# An antibody Fv against a Sphingomonas polyhydroxyalkanoic acid system family protein

The most distinctive residue of this site is a methionine in a methionine-rich loop, flanked by a nonpolar stretch of helix, with lysines farther out. It belongs to a polyhydroxyalkanoic acid system family protein from Sphingomonas, and the binder is an antibody Fv. All the structures and effects on binding described here come from computational prediction, not from experiments at the bench.

Target sequence: MASVDFDIPHELGQAEARRRIEQGLPKLEAHIPGGGQVQSEWPADDRLMLTIIAMGQTVKADMNIADRAITGTVAIPMMLSMMAGPISEFVKTSAEKMLAKA

Starting design: VH: EVQLVESGGGLVKPGGSLRLSCAASGYSIFDHEAHWVRQAPGKGLEWIGYIIPEINLAHYNEKFKTRFTISVDKAKNSAYLQMNSLRAEDTAVYYCTRSKFFQRPFDYWGQGTLVTVSS VL: DIQMTQSPSSLSASVGDRVTITCRASEDIYDLLAWYQQKPGKVPKLLIYDADFLHTGVPSRFSGTGSGTDYTLTISSLQPEDVATYFCQQPLKDPLTFGQGTKLEIK

Predicted starting complex, target first:
């Protein structure tokens, strides 16, 4: 299991950042190569857990949405470990785009 | 400088086969998605499919899935489109293009190679 | 499949005119829309991605707007070198699909 950490700064405050991330979640399935599923859950107001099923593999993201940053980790199965860099870039870019959209 | 150069186009009879090549330079073909797109004369653009080289994942427009195969060769830094059971309606300019993984604006296109399927 | 419908199919305008081209998707594409320019006898070039982001090296007279299913490419002041066919494209769902194109000519 490979792991990728991320830290995405913003100035929105926790509630607005959460709102924008929540609005962006529906489009994540479109980015799964070959198709797949995204499940999301909110164990707390400021914590998002994603389970992404693609190509028979499970990728998990666990993140905290705070007033000035979104931080977290992506757990990547060993069969996809060579894609850790591209996955990290995709997570960062996607979050930045979601946060930029009101 | 990123460059994509297609080759292998030409005249082929209906029912024939043809293999197109796309040589990449200025980047490693393993660092991006490689896509094939075609354009029939005077017509719009039609997406054929793509490959993610590191995991050897290829995915196709269902229209072509049974006749066309995409592959890569890391040593030659190239992608390929194998076309079988060609028909007259497959006459088109065939482009290779690339996108970042999981994000699909096509930022660089090759010059295209013409395939003519005719008796 | 997501169908992409462009309007108009063709148009003529004068140098200096403001030109708009629209693209409608058959379902929400969440701002995942690209615009390409294909000059006569040339390969397509990326102009706009993610509905409103200008690709590197593209003149600032080009801009994109839209959301949901409705998107617009604007040329603020048409130049002679802008004669081309313009395509929109959704990269959201396989098969990736393009609009049928809009042919732009100078009067």
């Amino acid at each position: 299991m490979a792991s990728v950490d991320f830290d995405i700064p913003h100035e929105l405050g926790q509630a607005e950042a959460r709102r924008r991330i929540e609005q962006g979640l529906p489009k994540l399935e479109a980015h799964i190569p070959g198709g797949g599923q995204v499940q999301s859950e909110w164990p707390a107001d400021d914590r998002l857990m994603l389970t992404i099923i693609a190509m028979g593999q499970t990728v998990k993201a666990d993140m905290n949405i705070a007033d000035r940053a979104i931080t977290g980790t992506v757990a990547i199965p060993m069969m996809l470990s060579m894609m850790a860099g591209p996955i990290s870039e995709f997570v960062k870019t996607s979050a930045e785009k979601m946060l930029a959209k009101a | 400088e990123v460059q994509l150069v297609e080759s292998g186009g030409g005249l082929v009879k209906p029912g024939g086969s043809l293999r197109l090549s796309c040589a990449a330079s200025g980047y490693s073909i393993f660092d991006h998605e490689a896509h094939w797109v075609r354009q029939a004369p005077g017509k719009g653009l039609e997406w054929i499919g793509y490959i993610i080289p590191e995991i050897n994942l290829a995915h196709y427009n269902e229209k072509f899935k049974t006749r066309f195969t995409i592959s890569v060769d890391k040593a030659k830094n190239s992608a390929y489109l194998q076309m079988n059971s060609l028909r007259a309606e497959d006459t088109a300019v065939y482009y290779c293009t690339r996108s970042k993984f999981f994000q699909r604006p096509f930022d660089y296109w090759g010059q295209g190679t013409l395939v003519t399927v005719s008796s | 499949d997501i169908q992409m419908t462009q309007s108009p199919s063709s148009l003529s305008a004068s140098v200096g005119d403001r030109v708009t081209i629209t693209c409608r998707a058959s379902e929400d594409i969440y701002d995942l829309l690209a615009w390409y320019q294909q000059k006569p006898g040339k390969v397509p070039k990326l102009l706009i991605y993610d509905a409103d982001f200008l690709h590197t090296g593209v003149p600032s007279r080009f801009s994109g707007t839209g959301s949901g299913t409705d998107y617009t490419l604007t040329i603020s002041s048409l130049q002679p070198e802008d004669v081309a066919t313009y395509f929109c494209q959704q990269p959201l769902k396989d098969p990736l699909t393009f609009g049928q194109g809009t042919k732009l000519e100078i009067k």

Numbering runs sequentially along each chain rather than by an antibody scheme. Binder residues are labelled heavy or light; unlabelled residues are the target's.

The methionine is Met83. At the start, heavy CDR-H2 and CDR-H3 close around it, with heavy Phe102 also reaching Pro33, Pro86, Ile87 and Phe90. The light chain faces Lys27, Lys97 and Lys101. Each variant is built on the current lead, initially the starting design, and compared with it.

## Heavy Q103E and light L32V

Heavy Q103E with light L32V is predicted to strengthen binding. In CDR-H3, heavy Gln103 lay against Phe90 and Thr93; the glutamate keeps Phe90 and adds a salt bridge to Lys97. In CDR-L1, light Leu32 only grazed His31, whereas the valine rests on Lys27. The new charge pair is a plausible cause, though either mutation could contribute. This variant becomes the current lead.

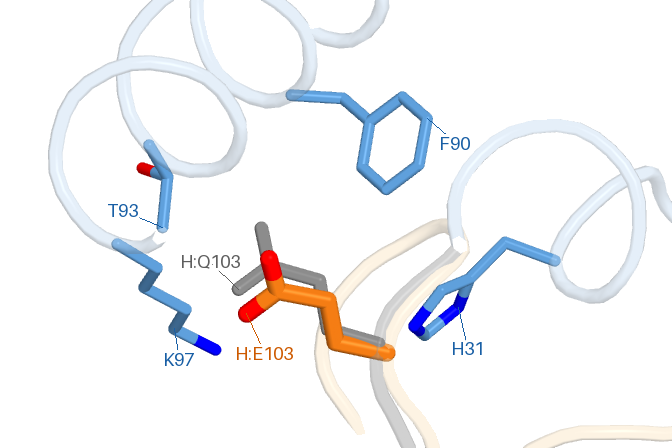
Heavy Q103E beside His31, Phe90, Thr93 and Lys97, with the old side chain gray, the new one orange and target residues blue. Each close-up shows one of several predicted models, with close polar atoms joined by dashes; the text follows the consensus of the predictions, so the two can differ.

## Heavy L57R, heavy F101W and light D31N

Predicted affinity falls sharply with heavy L57R, heavy F101W and light D31N. The model cannot place this variant reliably, so only the old contacts can guide us. Heavy Leu57 covered Met55, heavy Phe101 covered Met83 and Pro86, and light Asp31 paired with Lys101. A charge beside methionine, a larger ring or the neutralized acid could each be responsible.

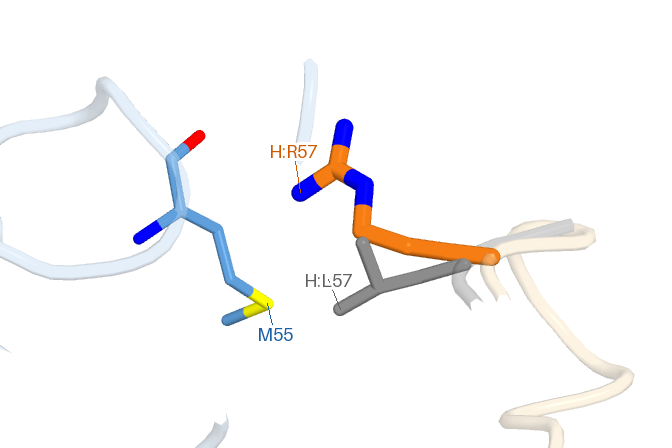
Heavy L57R near Met55, with the variant superimposed on the earlier design's pose.

## Heavy Y50F and light D31R

Combining heavy Y50F with light D31R is computed to be strongly unfavorable. Again no dependable binding mode emerges. Heavy Tyr50 only brushed Pro33 and Gly34 in the current lead, while light Asp31 formed a salt bridge with Lys101. Putting arginine opposite that lysine is the likelier problem, although the missing hydroxyl may matter too.

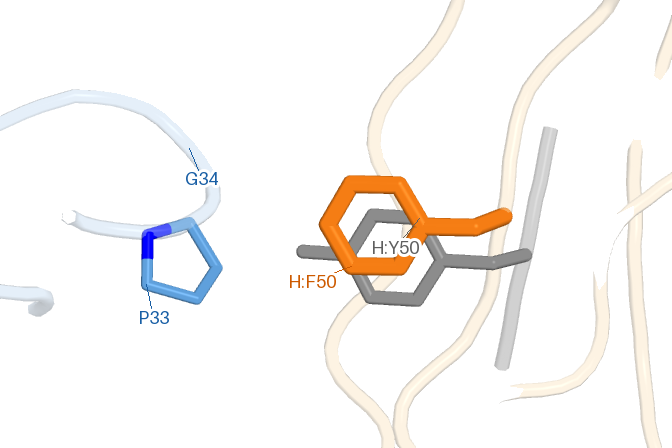
Heavy Y50F next to Pro33 and Gly34.

## Heavy Y50F, heavy I55Y and light L92Q

The variant with heavy Y50F, heavy I55Y and light L92Q comes out behind in the prediction. Heavy Phe50 now settles on Pro33, so this mutation alone need not abolish the pose. Heavy Tyr55 hydrogen-bonds to the backbone of Met79, Leu80 and Met82, but gives up the isoleucine's contact with Met55. In CDR-L3, light Gln92 keeps Ala30 and loses His31. The added hydrogen bonds may not repay the cost of burying polar groups.

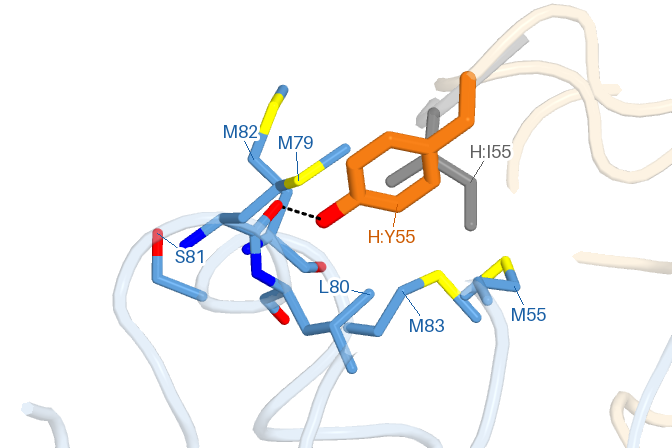
Heavy I55Y among Met55, Met79, Leu80, Met82 and Met83.

## Heavy E54Y and light L92Y

With heavy E54Y and light L92Y, the modelled interface deteriorates markedly. Heavy Tyr54 lies on Met82 and Met83, as the glutamate did, and adds a hydrogen bond to the Met82 backbone. Light Tyr92 retains Ala30 but not His31, and light Tyr30 leaves Lys27. The extra bulk may disturb the light chain's seating, but these contacts hardly explain so large a drop.

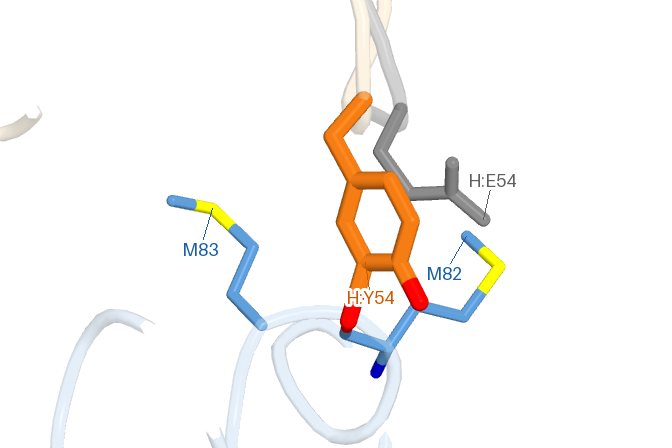
Heavy E54Y against Met82 and Met83.

## Heavy I55A and light V32F

Heavy I55A and light V32F together are predicted to weaken binding greatly. Heavy Ile55 spanned Met55, Met82 and Met83, and the alanine scarcely reaches the latter pair. Light Phe32 sits on His31 instead of Lys27, while light Tyr30 loses Pro26 and Lys27. Both the gap over the methionines and crowding in CDR-L1 could be costly.

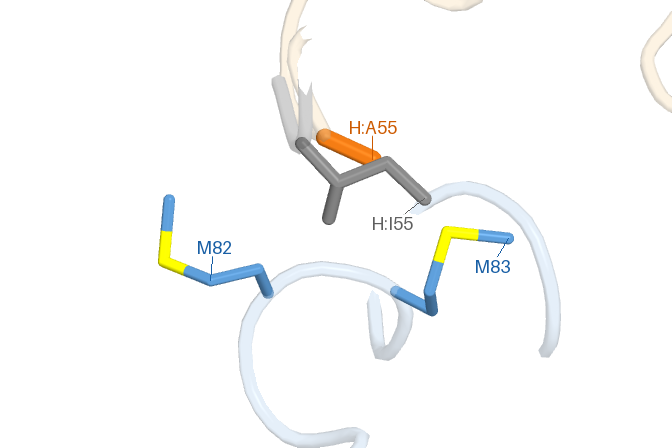
Heavy I55A near Met82 and Met83, with the old binder superimposed on the new pose.

## Heavy I52M, heavy L57M and heavy E103Y

Introducing heavy I52M, L57M and E103Y leaves the variant far behind in the prediction. Its position on the target is uncertain. Flexible methionines replace the branched side chains that touched Met83 and Met55, and tyrosine cannot reproduce the salt bridge from heavy Glu103 to Lys97. These effects cannot be separated.

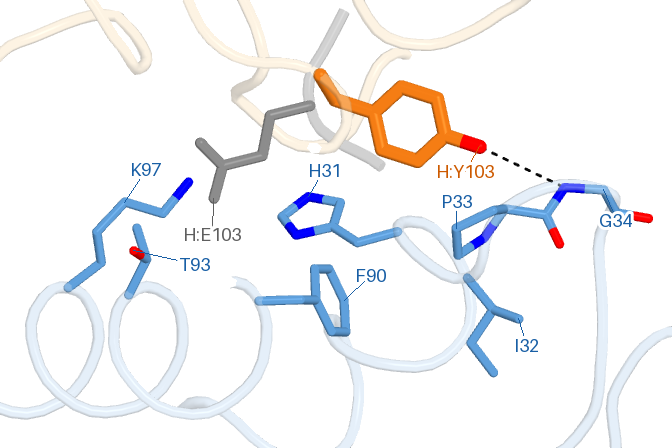
Heavy E103Y with His31, Pro33, Phe90, Thr93 and Lys97.

## Heavy E54L, light D31E and light L92G

Predicted affinity rises with heavy E54L, light D31E and light L92G. Heavy Leu54 covers Met82 and Met83 as before, without holding a charge against them. Light Glu31 preserves the Lys101 salt bridge, and light Gly92 gives up most of the leucine's contact with Ala30 and His31.

Nearby, heavy Glu103 switches from Lys97 to Lys27 and hydrogen-bonds to His31, while heavy Phe102 gains Met83 and loses its backbone hydrogen bond to His31. The glycine may make room for this rearrangement. All three mutations pass into the current lead.

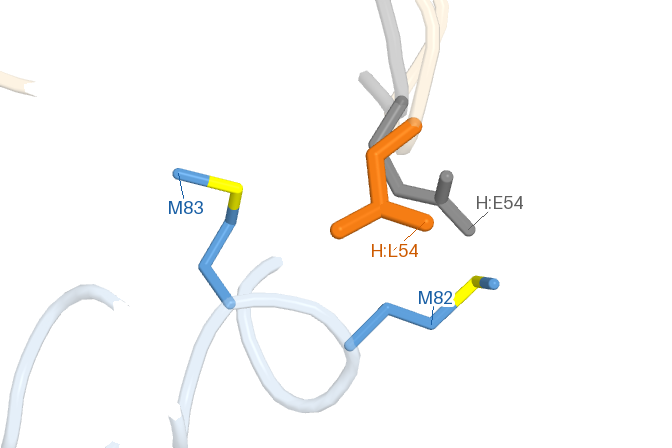
Heavy E54L against Met82 and Met83.

## Heavy L57H and light V32A

The pairing of heavy L57H and light V32A is computed to be unfavorable. Heavy His57 still meets Met55, and light Ala32 still meets His31, which the valine contacts in the current lead. However, heavy Glu103 loses Lys27, which pairs with light Glu31 instead. Histidine is more polar than leucine and alanine fills less space than valine, so the same partners may be less well covered.

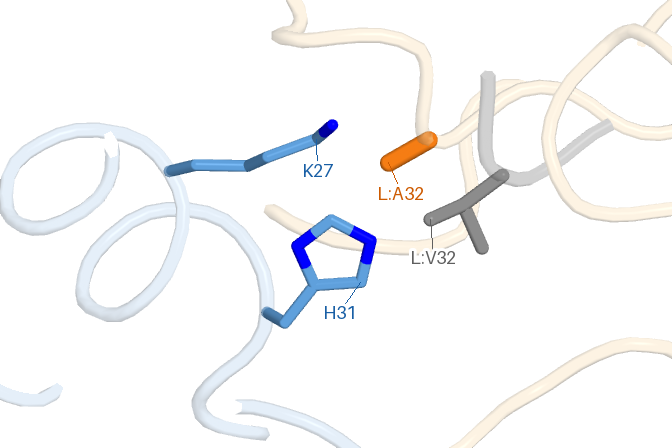
Light V32A beside Lys27 and His31.

## Heavy H32Y and light V32L

The modelled interface deteriorates with heavy H32Y and light V32L. Heavy position 32, in CDR-H1, makes no lasting target contact either way. Light Leu32 only skims Lys27, Ala30 and His31, and heavy Glu103 loses its bonds to Lys27 and His31. New CDR-H2 contacts at Pro33 and Gly34 apparently do not compensate. Valine seems the better fit here, though an indirect effect of the tyrosine remains possible.

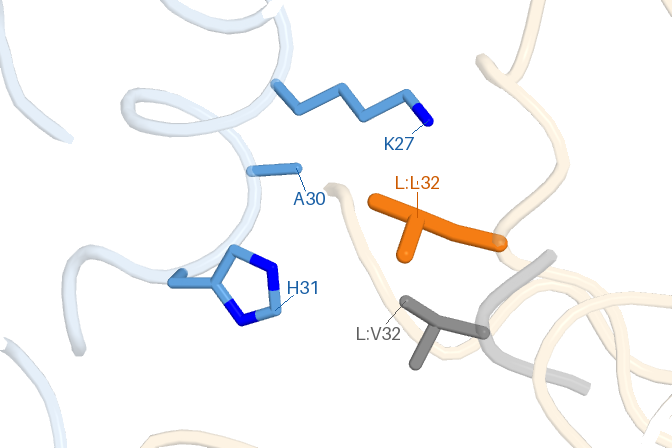
Light V32L near Lys27, Ala30 and His31.

## Heavy P53A and heavy H59L

The heavy P53A and H59L variant comes out ahead in the prediction. Heavy His59 was only just in reach of Gly34, whereas the leucine nestles against Pro33, Gly34 and Met55, a nonpolar surface well suited to it. Heavy position 53 has no stable target contact before or after, though removing proline could relax CDR-H2. Both mutations are carried forward in the current lead.

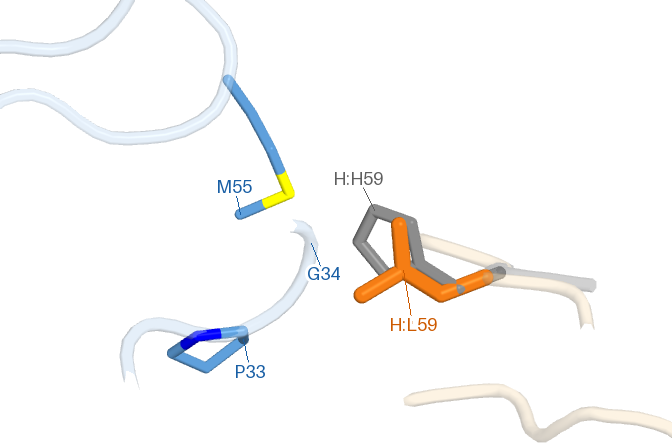
Heavy H59L with Pro33, Gly34 and Met55.

## Heavy I52W, heavy E103V and light I29Y

Heavy I52W, heavy E103V and light I29Y are predicted to weaken binding substantially. Heavy Trp52 extends the isoleucine's reach from Met83 to Pro33 and Met55, but heavy Leu59 loses Gly34. Heavy Val103 cannot bond to Lys27 or His31 and only glances off Phe90. Light Tyr29 loses the isoleucine's faint touch on His31. The lost polar interactions probably outweigh the broader coverage.

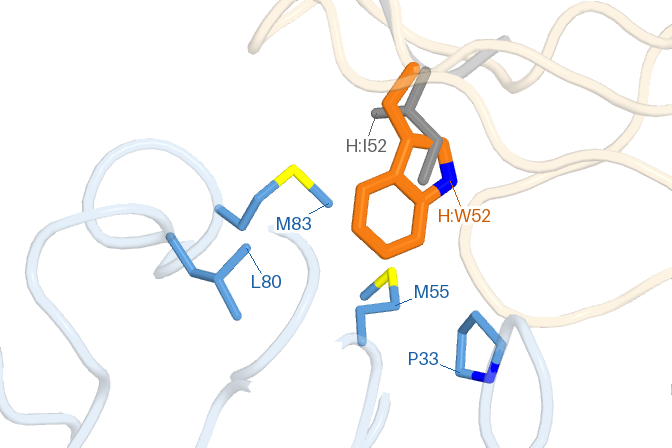
Heavy I52W among Pro33, Met55, Leu80 and Met83.

## Heavy F102L and light D94N

After heavy F102L and light D94N, predicted affinity falls steeply. Heavy Leu102 keeps much of the phenylalanine's footprint and gains a backbone hydrogen bond to His31, but no longer reaches Pro86. Light Asn94 loses the aspartate's hydrogen bond to the Gly34 backbone, and the salt bridge from heavy Glu103 to Lys27 also goes. Leucine may underfill the pocket, although either mutation could loosen the fit.

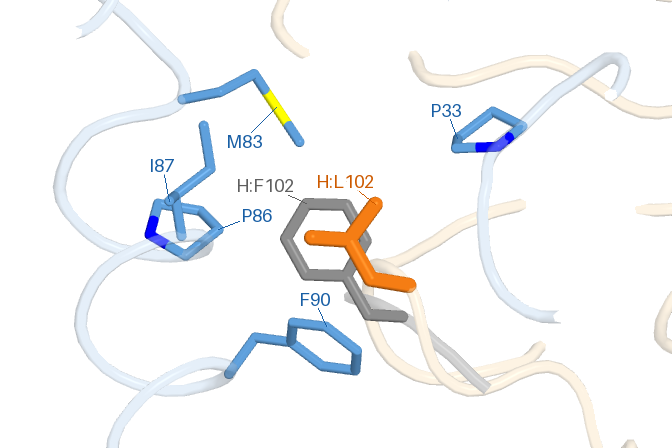
Heavy F102L surrounded by Pro33, Met83, Pro86, Ile87 and Phe90.

## Heavy L54Q, heavy F101L and light G92L

The set of heavy L54Q, heavy F101L and light G92L is computed to be very unfavorable. Heavy Gln54 keeps Met83 but loses Met82, and heavy Leu101 meets Met83 and Pro86 with a smaller surface than the ring offered. Light Leu92 returns to Ala30 and His31, while heavy Glu103 lets go of Lys27 and His31. That fits the idea that glycine leaves useful room, without proving it.

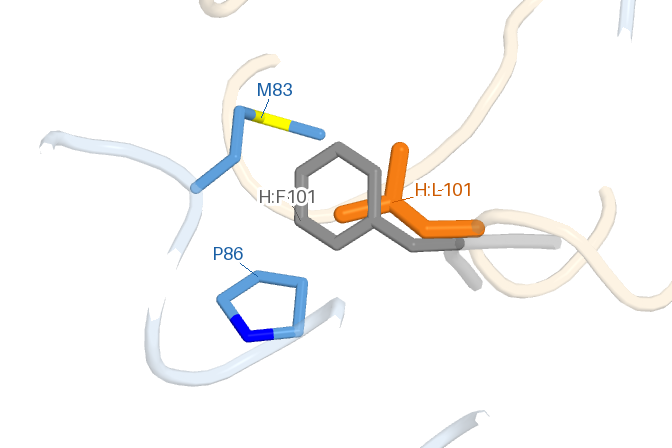
Heavy F101L against Met83 and Pro86.

## Heavy I55W and heavy F102T

With heavy I55W and F102T, the variant trails far behind in the prediction. The model finds no convincing placement. Heavy Ile55 sat on Met83, where tryptophan may be too large, and a small, polar threonine is unlikely to fill the pocket that held heavy Phe102.

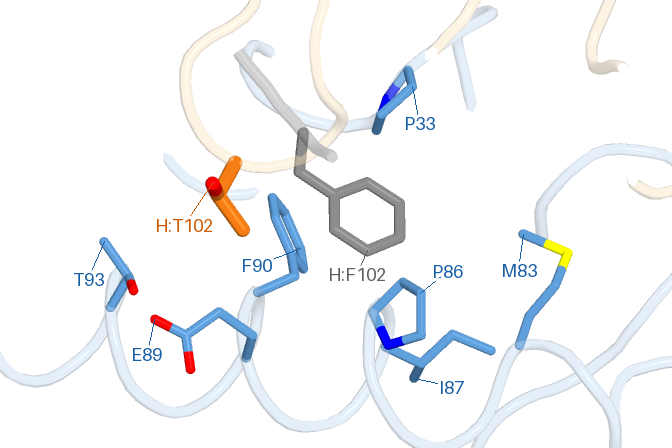
Heavy F102T with Pro33, Met83, Pro86, Ile87 and Phe90.

## What the target wants from a binder

The best design is the lead left by heavy P53A and H59L, which also carries heavy E54L and Q103E and light D31E, L32V and L92G. Its predicted binding is far stronger than the starting design's, and its interface is modelled with confidence.

Final design: VH: EVQLVESGGGLVKPGGSLRLSCAASGYSIFDHEAHWVRQAPGKGLEWIGYIIALINLALYNEKFKTRFTISVDKAKNSAYLQMNSLRAEDTAVYYCTRSKFFERPFDYWGQGTLVTVSS VL: DIQMTQSPSSLSASVGDRVTITCRASEDIYEVLAWYQQKPGKVPKLLIYDADFLHTGVPSRFSGTGSGTDYTLTISSLQPEDVATYFCQQPGKDPLTFGQGTKLEIK

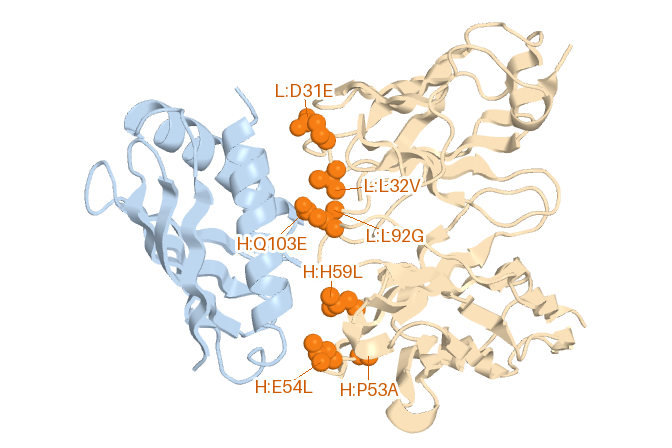
The whole final complex, with the target pale blue, the binder pale orange and side chains that differ from the start as orange spheres.

Because mutations came in groups, each positional preference is an inference. The predictions favor a nonpolar core around Met83, with phenylalanine at heavy 101 and 102, the latter filling the space bounded by Pro33, Pro86, Ile87 and Phe90. They favor medium, branched side chains across CDR-H2: isoleucine at heavy 52 and 55 and leucine at heavy 54 for the methionine loop, and leucine at heavy 57 and 59 for Met55.

At the rim, the predictions favor acids: heavy Glu103 for Lys27 and His31, light Glu31 for Lys101, light Asp50 for Lys97, and light Asp94 for the Gly34 backbone. Near His31, they prefer compact residues, valine at light 32 and glycine at light 92.

They argue against removing or reversing those charges, shrinking heavy Phe102, crowding the light chain near His31, and putting polar or bulky side chains on the methionines, even when these bring extra hydrogen bonds.